Reshaping an antibody interface with acylphosphatase

This site on acylphosphatase posed a mixed chemical problem. Exposed methionines and a proline offered nonpolar surface, but they lay among aspartates and arginines, whose charges are costly to bury without a partner.

The target sequence was: MIKQIKIKVYGQVQMVMFRDSVRRQAKKLGLTGWVKNEPDDTVQIFAEGDEEGLKELVKWCYNGPVLARVDKIDVEWGEATGKFDKFKIE

The starting antibody Fv was: VH: EVQLLESGGGLVQPGGSLRLSCAASGFTFSYYAMYWVRQAPGKGLEWVSSISTGGGNIYYADSVKGRFTISRDNSKNTLYLQMNSLRAEDTAVYYCAREFVSGDITTLSYWGQGTLVTVSS VL: DIQMTQSPSSLSASVGDRVTITCRASQSVEDFVNWYQQKPGKAPKLLIYAASGLQSGVPSRFSGSGSGTDFTLTISSLQPEDFATYYCQQDIEIPLTFGQGTKLEIK

A model of the two together, with the target as the first chain:
Amino acid sequence: MIKQIKIKVYGQVQMVMFRDSVRRQAKKLGLTGWVKNEPDDTVQIFAEGDEEGLKELVKWCYNGPVLARVDKIDVEWGEATGKFDKFKIE
Amino acid sequence: EVQLLESGGGLVQPGGSLRLSCAASGFTFSYYAMYWVRQAPGKGLEWVSSISTGGGNIYYADSVKGRFTISRDNSKNTLYLQMNSLRAEDTAVYYCAREFVSGDITTLSYWGQGTLVTVSS
Amino acid sequence: DIQMTQSPSSLSASVGDRVTITCRASQSVEDFVNWYQQKPGKAPKLLIYAASGLQSGVPSRFSGSGSGTDFTLTISSLQPEDFATYYCQQDIEIPLTFGQGTKLEIK
Repeated sequence: MIKQIKIKVYGQVQMVMFRDSVRRQAKKLGLTGWVKNEPDDTVQIFAEGDEEGLKELVKWCYNGPVLARVDKIDVEWGEATGKFDKFKIE
Repeated sequence: EVQLLESGGGLVQPGGSLRLSCAASGFTFSYYAMYWVRQAPGKGLEWVSSISTGGGNIYYADSVKGRFTISRDNSKNTLYLQMNSLRAEDTAVYYCAREFVSGDITTLSYWGQGTLVTVSS
Repeated sequence: DIQMTQSPSSLSASVGDRVTITCRASQSVEDFVNWYQQKPGKAPKLLIYAASGLQSGVPSRFSGSGSGTDFTLTISSLQPEDFATYYCQQDIEIPLTFGQGTKLEIK
């Protein structure tokens, strides 16, 4: 089932290769969308793809890359838009 | 066009203090992590400090920890470096830098012209 | 911390020569290596990102290769404006670290 997810990641998550690592994970999982830094020190992820792949991405985000400290994540599920053909860092 | 302009360098005695500024224009400053990199005369490049978009995540090189404070004011599009307890080995040109972001990678590609800090008796 | 070791530390070459500069990381940095050019009195300029990506506006005579621990910057046909100091840099982890630099001089 193709779904959409928005993930907001809190903690020491900028400048620790978080965005680059998310892109690599999304590519492995066949997901499309984007990841970016937000002005409030968070990382925002928007991903579309198979529901099981999206669940795996959420699971990975609880830990993130080695240098990150993830304090919490907020997850919102939705319907896929179909607007993305790859996963980018923004 | 992305522009970064450092200021505030000068001559200071050991143990003194100095505050550097980096004025940013041509981009939405609050969306980018920012960096200070220095270069001693005739020497190579050394990363000094970095700061997240909102200022909540801050990193320092061991050589400056406890003496230097990085900060930013997103309403003024300005990055700062407060340098206290200065030593002769802090003598360098100080560059501010912004990360480059593309769909595939992040890296440092936008640099200011630098401001010289000289710590001498 | 990851040390980046460049060689040679200096190099003399003539216009038209093929020049190769190497950089070795003390541990794997995957492809998270950048190359910078710096001319006297100027800020560094990014040439190569992600080991082999050519930055916009950089002449195609510059190329990068490598992964893991061993990386190479190549200038295929040296031009007068290429005499500068070159730095490699890893950005896989904090602290960000640079090589010691390679000064390229006219022969």

Binder residues carry HC or LC for the heavy or light chain, residues without a prefix are the target's, and numbering is sequential along each chain. Every structure and binding outcome here came from computation rather than experiment.

In the starting model, CDR-H1 rested on P39, CDR-H2 hydrogen-bonded to D41, and several HC side chains surrounded M15. Acidic binder residues paired with R19, R23 and R24. Each variant was built on the incumbent, the best design so far, and compared with it.

The first variant combined S to W at HC position 30, which lay against P39, with D to Q at HC position 104, which formed a salt bridge with R23. Predicted engagement was greatly reduced, and no reliable complex emerged. Either substitution could have been responsible.

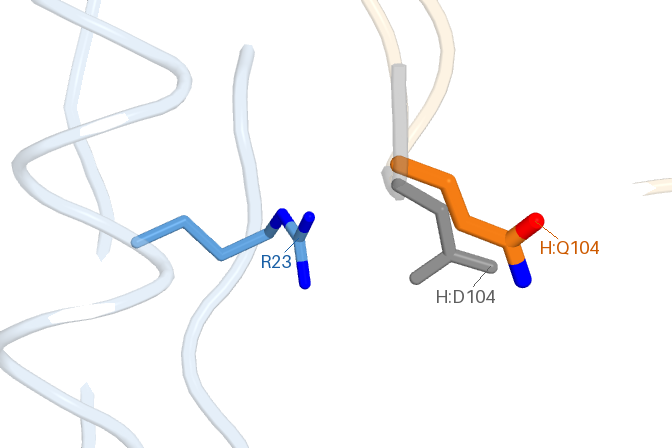
D to Q at HC position 104 is shown near R23, with the old side chain gray, the new one orange and the target blue. In every panel, a dashed line is a polar contact in that particular model; the discussion ignores those that don't recur across predictions.

Next came G to Q at HC position 54 and G to S at HC position 55. Both CDR-H2 glycines hydrogen-bonded to D41 through their backbones, and HC G54 also bonded to the P39 backbone. Predicted affinity went down. HC Q54 met D40 and D41 but lost the P39 bond, while HC S55 lost its bond to D41, suggesting a disturbed turn.

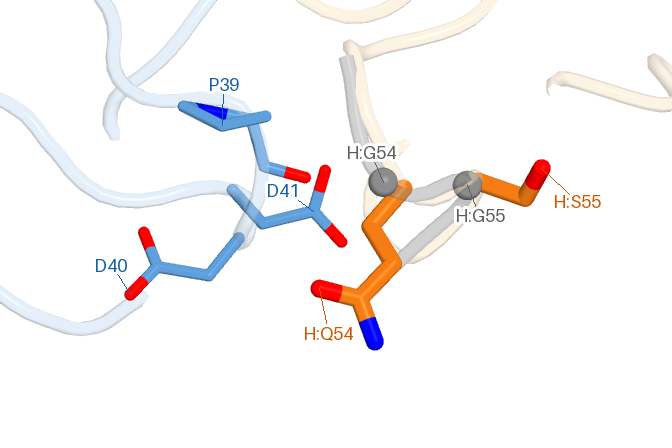
G to Q at HC position 54 and G to S at HC position 55 are shown with P39, D40 and D41.

G to R at HC position 55 changed one of those D41-binding glycines alone. It strongly disfavored binding in the prediction, leaving no dependable pose. Although arginine complements aspartate in charge, this turn probably needed glycine's small size or flexibility.

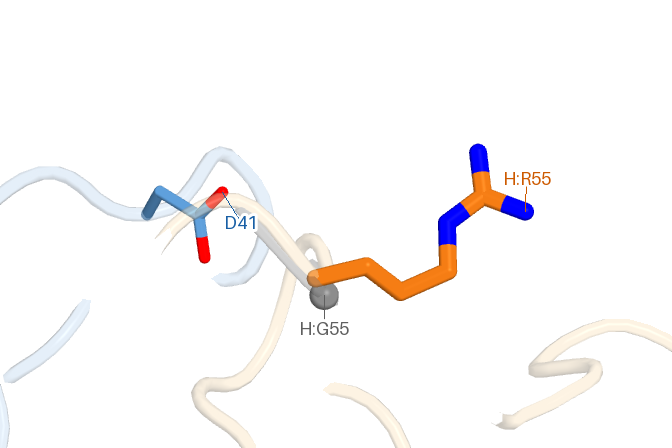
G to R at HC position 55 is shown with D41.

Y to V at HC position 59, a neighbor of M15, was paired with E to W at HC position 99, the CDR-H3 salt-bridge partner of R19. Introducing both was predicted to lower binding sharply. The binder could not be placed with confidence, and lost packing, lost charge and crowding were all plausible causes.

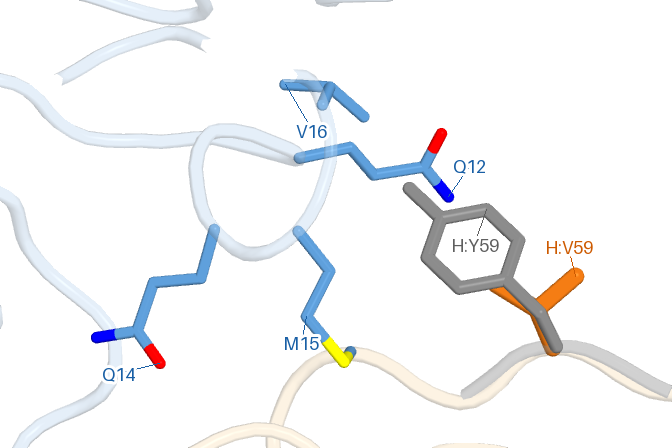
Y to V at HC position 59 is laid onto the earlier pose beside Q12, Q14, M15 and V16.

S to Q at HC position 50 and Y to M at HC position 59 altered two side chains touching M15. Modelled engagement was comparable to the incumbent's. HC Q50 kept that contact, HC M59 only grazed M15 and V16, and HC N57 now reached M15, perhaps compensating.

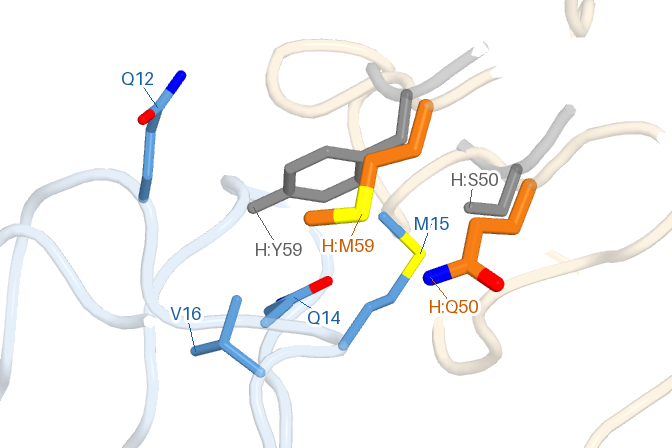
S to Q at HC position 50 and Y to M at HC position 59 are shown around M15 and V16.

G to N at HC position 54 replaced the glycine bonded to P39 and D41. Predicted affinity stayed flat. HC N54 gave up the P39 bond, kept the D41 bond and leaned on D40 and D41, apparently an even trade.

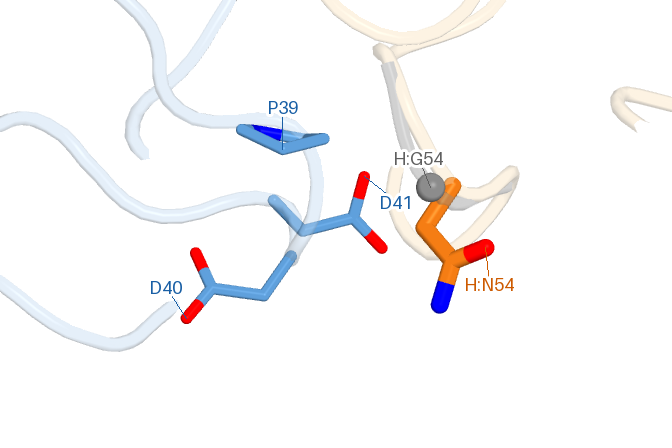
G to N at HC position 54 is shown with P39, D40 and D41.

G to W at HC position 54 put an indole at the same spot beside P39 and D41. This heavily disfavored modelled binding, and no credible complex formed. Since asparagine had fitted, the likely obstacle was tryptophan's bulk.

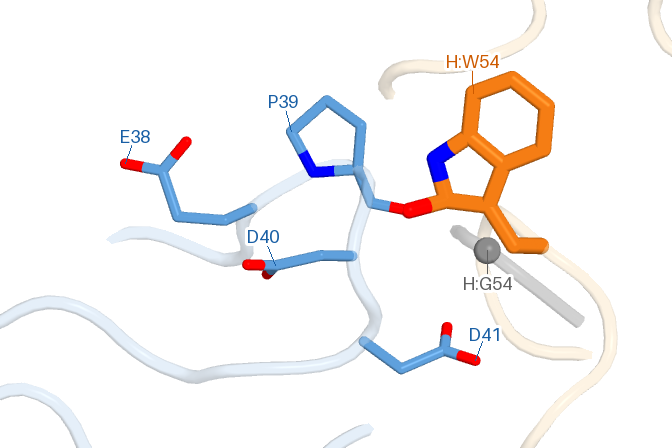
G to W at HC position 54 is shown with E38 through D41.

Y to F at HC position 31 removed the hydroxyl from a CDR-H1 ring resting on P39. The substitution was predicted to leave binding intact. HC F31 still covered the proline, implying that the ring supplied the contact.

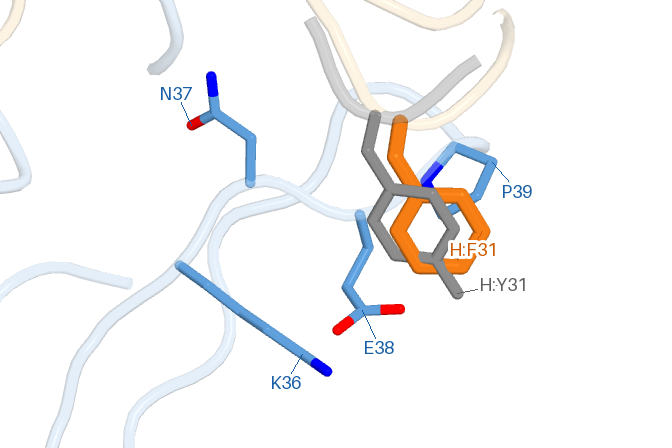
Y to F at HC position 31 is shown with K36 through P39.

I to L at LC position 94 reshaped a CDR-L3 side chain that only brushed M15. Computed engagement was about level with the incumbent's. Leucine's contact was just as faint, as might be expected of a conservative exchange at the rim.

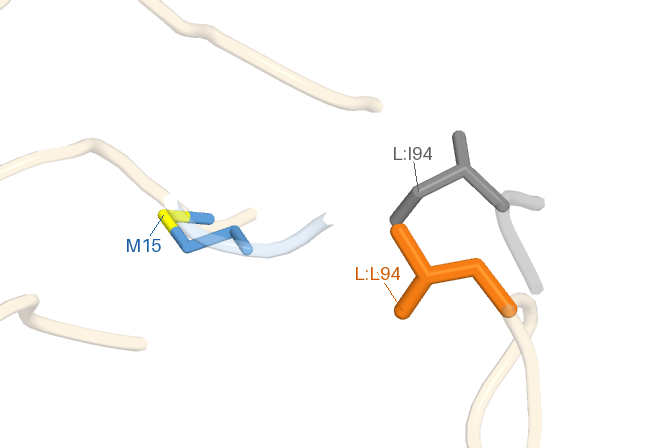
I to L at LC position 94 is shown with M15.

I to F at HC position 51 and I to G at LC position 94 changed two residues at the fringe of M15. Predicted affinity fell steeply, with no trustworthy pose. Such marginal contacts did not explain the loss.

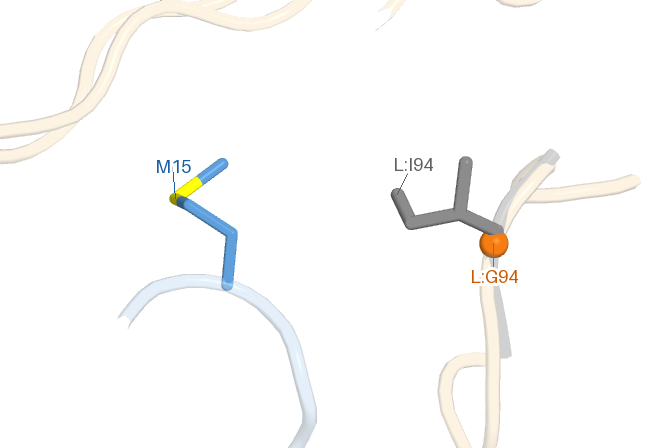
I to G at LC position 94 is shown with M15.

S to W at HC position 50 enlarged a side chain lying against M15. In the model it strongly disfavored binding, and the binder's placement became uncertain. The space that had accepted flexible glutamine probably could not hold a rigid indole.

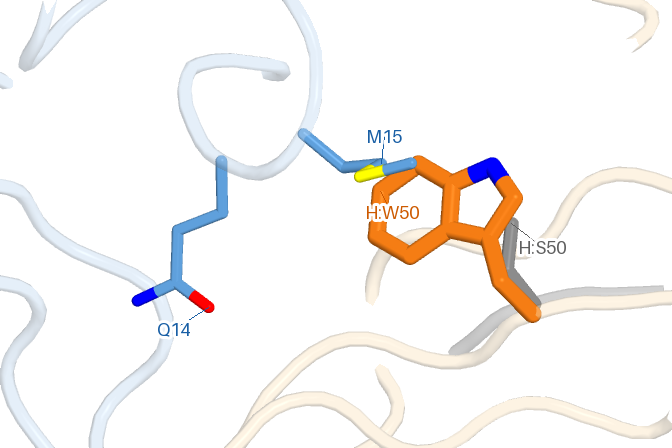
S to W at HC position 50 is shown with Q14 and M15.

Y to W at HC position 59 enlarged another neighbor of M15. Introducing it left predicted binding essentially unchanged. HC W59 touched both M15 and Q12, so this side of the methionine seemed roomier.

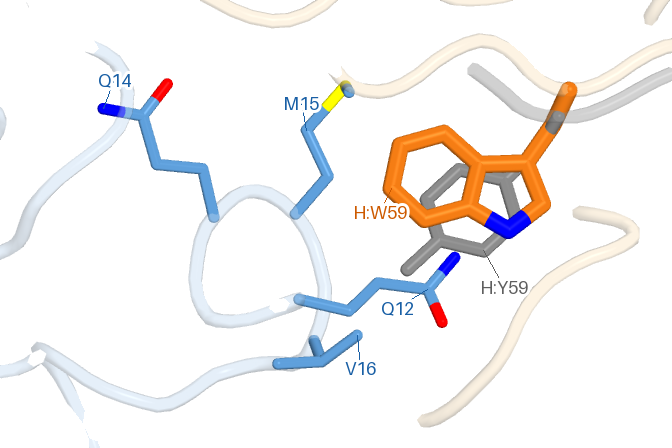
Y to W at HC position 59 is shown with Q12, Q14, M15 and V16.

Y to K at HC position 31 and E to Y at HC position 99 replaced the ring on P39 and the acid paired with R19. Predicted engagement dropped far below the incumbent's, without a reliable structure. Both variants lacking HC E99 had now fared badly, hinting that its charge mattered, though neither isolated it.

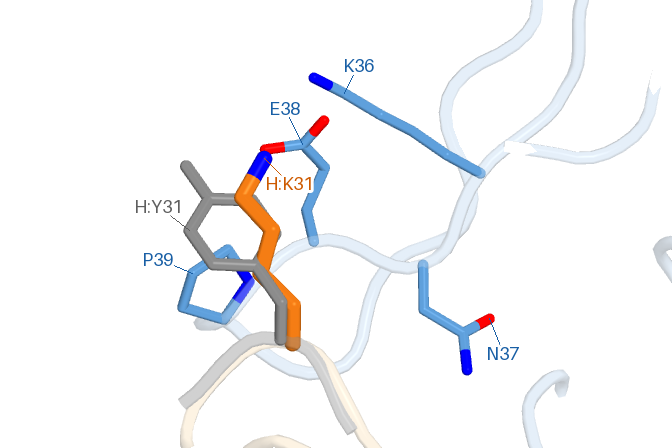
Y to K at HC position 31 is laid onto the earlier pose beside K36 through P39.

G to V at HC position 55 added a branched side chain where the backbone bonded to D41. Computed affinity went far down, and no convincing pose remained. Together with the arginine and serine-containing variants, this suggested a turn best suited to glycine.

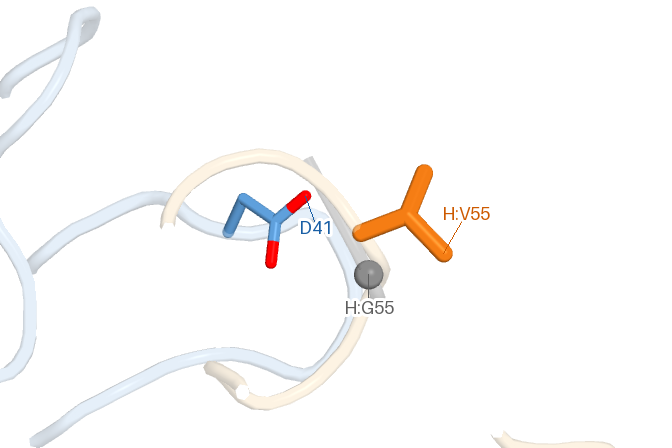
G to V at HC position 55 is shown with D41.

D to Y at HC position 104 removed the CDR-H3 charge paired with R23. Its predicted influence on binding was neutral. HC Y104 lay against R23 without a salt bridge, so that bridge was probably dispensable or offset by the ring's packing. The starting design was still the incumbent.

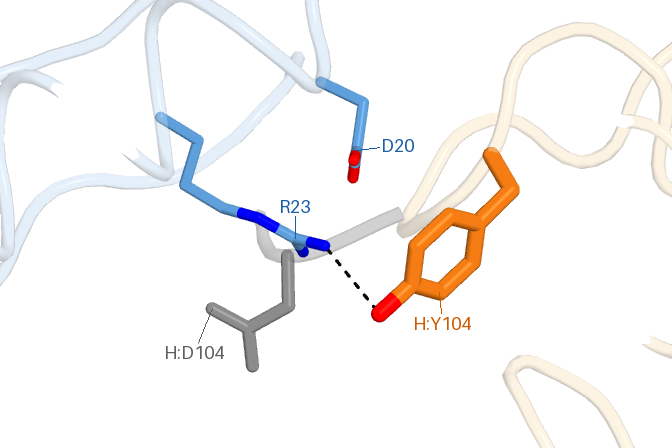
D to Y at HC position 104 is shown with D20 and R23, the old binder laid onto the new pose.

N to Y at HC position 57 changed a CDR-H2 residue that hydrogen-bonded to the G11 backbone and touched Q12. Introducing it was predicted to raise binding, and this variant became the incumbent. HC Y57 retained a bond to G11 while packing against G11, Q12 and D41, and HC Y59 gained a hydrogen bond to Q12. Tyrosine likely helped by covering more surface without sacrificing the polar contact.

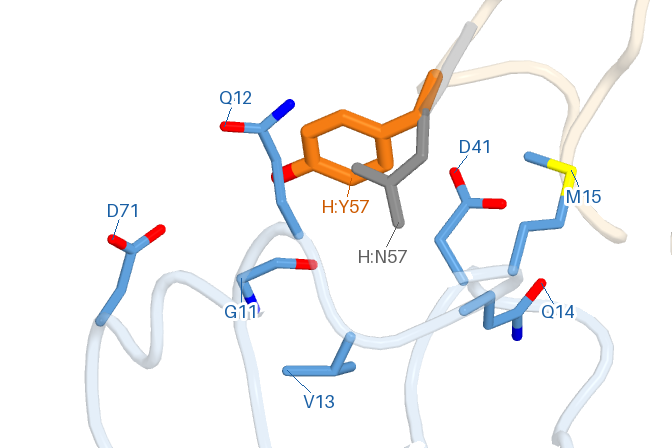
N to Y at HC position 57 is shown with G11 through M15, D41 and D71.

With HC Y57 carried forward, I to D at HC position 105 was combined with D to N at LC position 91. The isoleucine had scarcely reached D20 and I89, and the aspartate had grazed M17. Predicted engagement improved, making this the new incumbent. HC D105 formed a salt bridge with R19, packed against M17 and R19, and hydrogen-bonded to the backbones of M17 and F18, while LC N91 still only grazed M17.

Nearby, HC E99 gained a hydrogen bond to N37, but the bonds from HC G103 to I89 and HC T106 to D20 disappeared, as did the salt bridge from HC D104 to R23. A carboxylate held by both backbone amides and an arginine plausibly outweighed those losses, although neither substitution was tested alone.

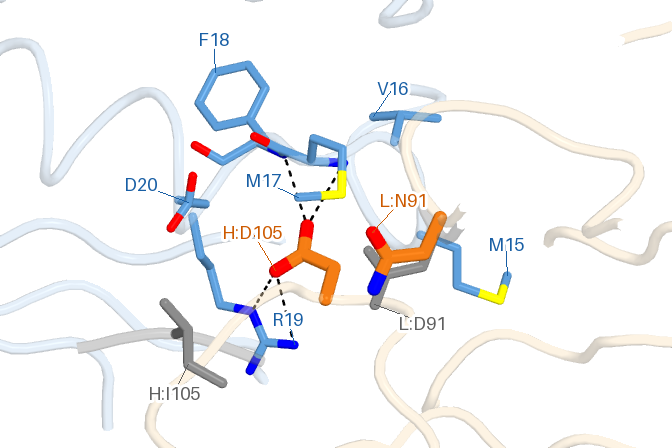
I to D at HC position 105 and D to N at LC position 91 are shown with M15 through D20, the old binder laid onto the new pose.

The best design overall carried HC Y57, HC D105 and LC N91. It had a confidently modelled interface and was predicted to bind far better than the start.

Its sequence was: VH: EVQLLESGGGLVQPGGSLRLSCAASGFTFSYYAMYWVRQAPGKGLEWVSSISTGGGYIYYADSVKGRFTISRDNSKNTLYLQMNSLRAEDTAVYYCAREFVSGDDTTLSYWGQGTLVTVSS VL: DIQMTQSPSSLSASVGDRVTITCRASQSVEDFVNWYQQKPGKAPKLLIYAASGLQSGVPSRFSGSGSGTDFTLTISSLQPEDFATYYCQQNIEIPLTFGQGTKLEIK

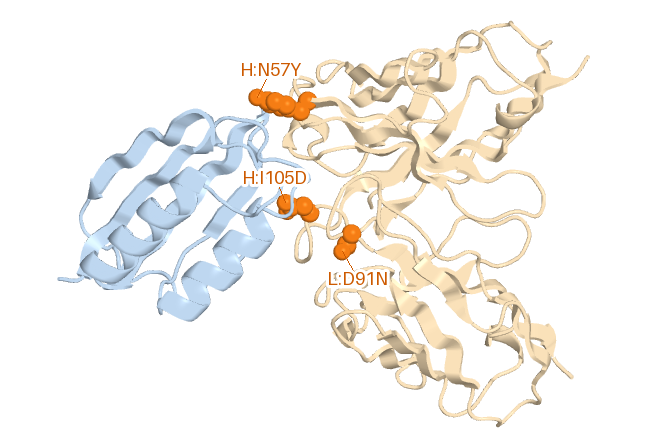
The final complex is shown with the target pale blue, the binder pale orange and the substituted side chains as orange spheres.

For this target, the predictions favored a compact CDR-H2 turn, from HC S52 through HC G56, offering hydroxyls and backbone amides to D41, with glycine at HC position 55. They favored tyrosine at HC position 57 beside G11 and Q12. The best model presented acids at HC positions 99 and 105 to R19, the latter introduced alongside LC N91, and kept the untested acids at LC positions 30 and 31 against R24. An aromatic ring at HC position 31 suited P39, while HC A33, HC Y35, HC S50 and a fairly tolerant HC position 59 enclosed M15.

The predictions argued against tryptophan at HC positions 50 and 54, against side chains at HC position 55 and, less certainly, against replacing HC E99 with an aromatic residue. Both predicted gains came with side chains that paired a hydrogen bond to the target's backbone with additional packing.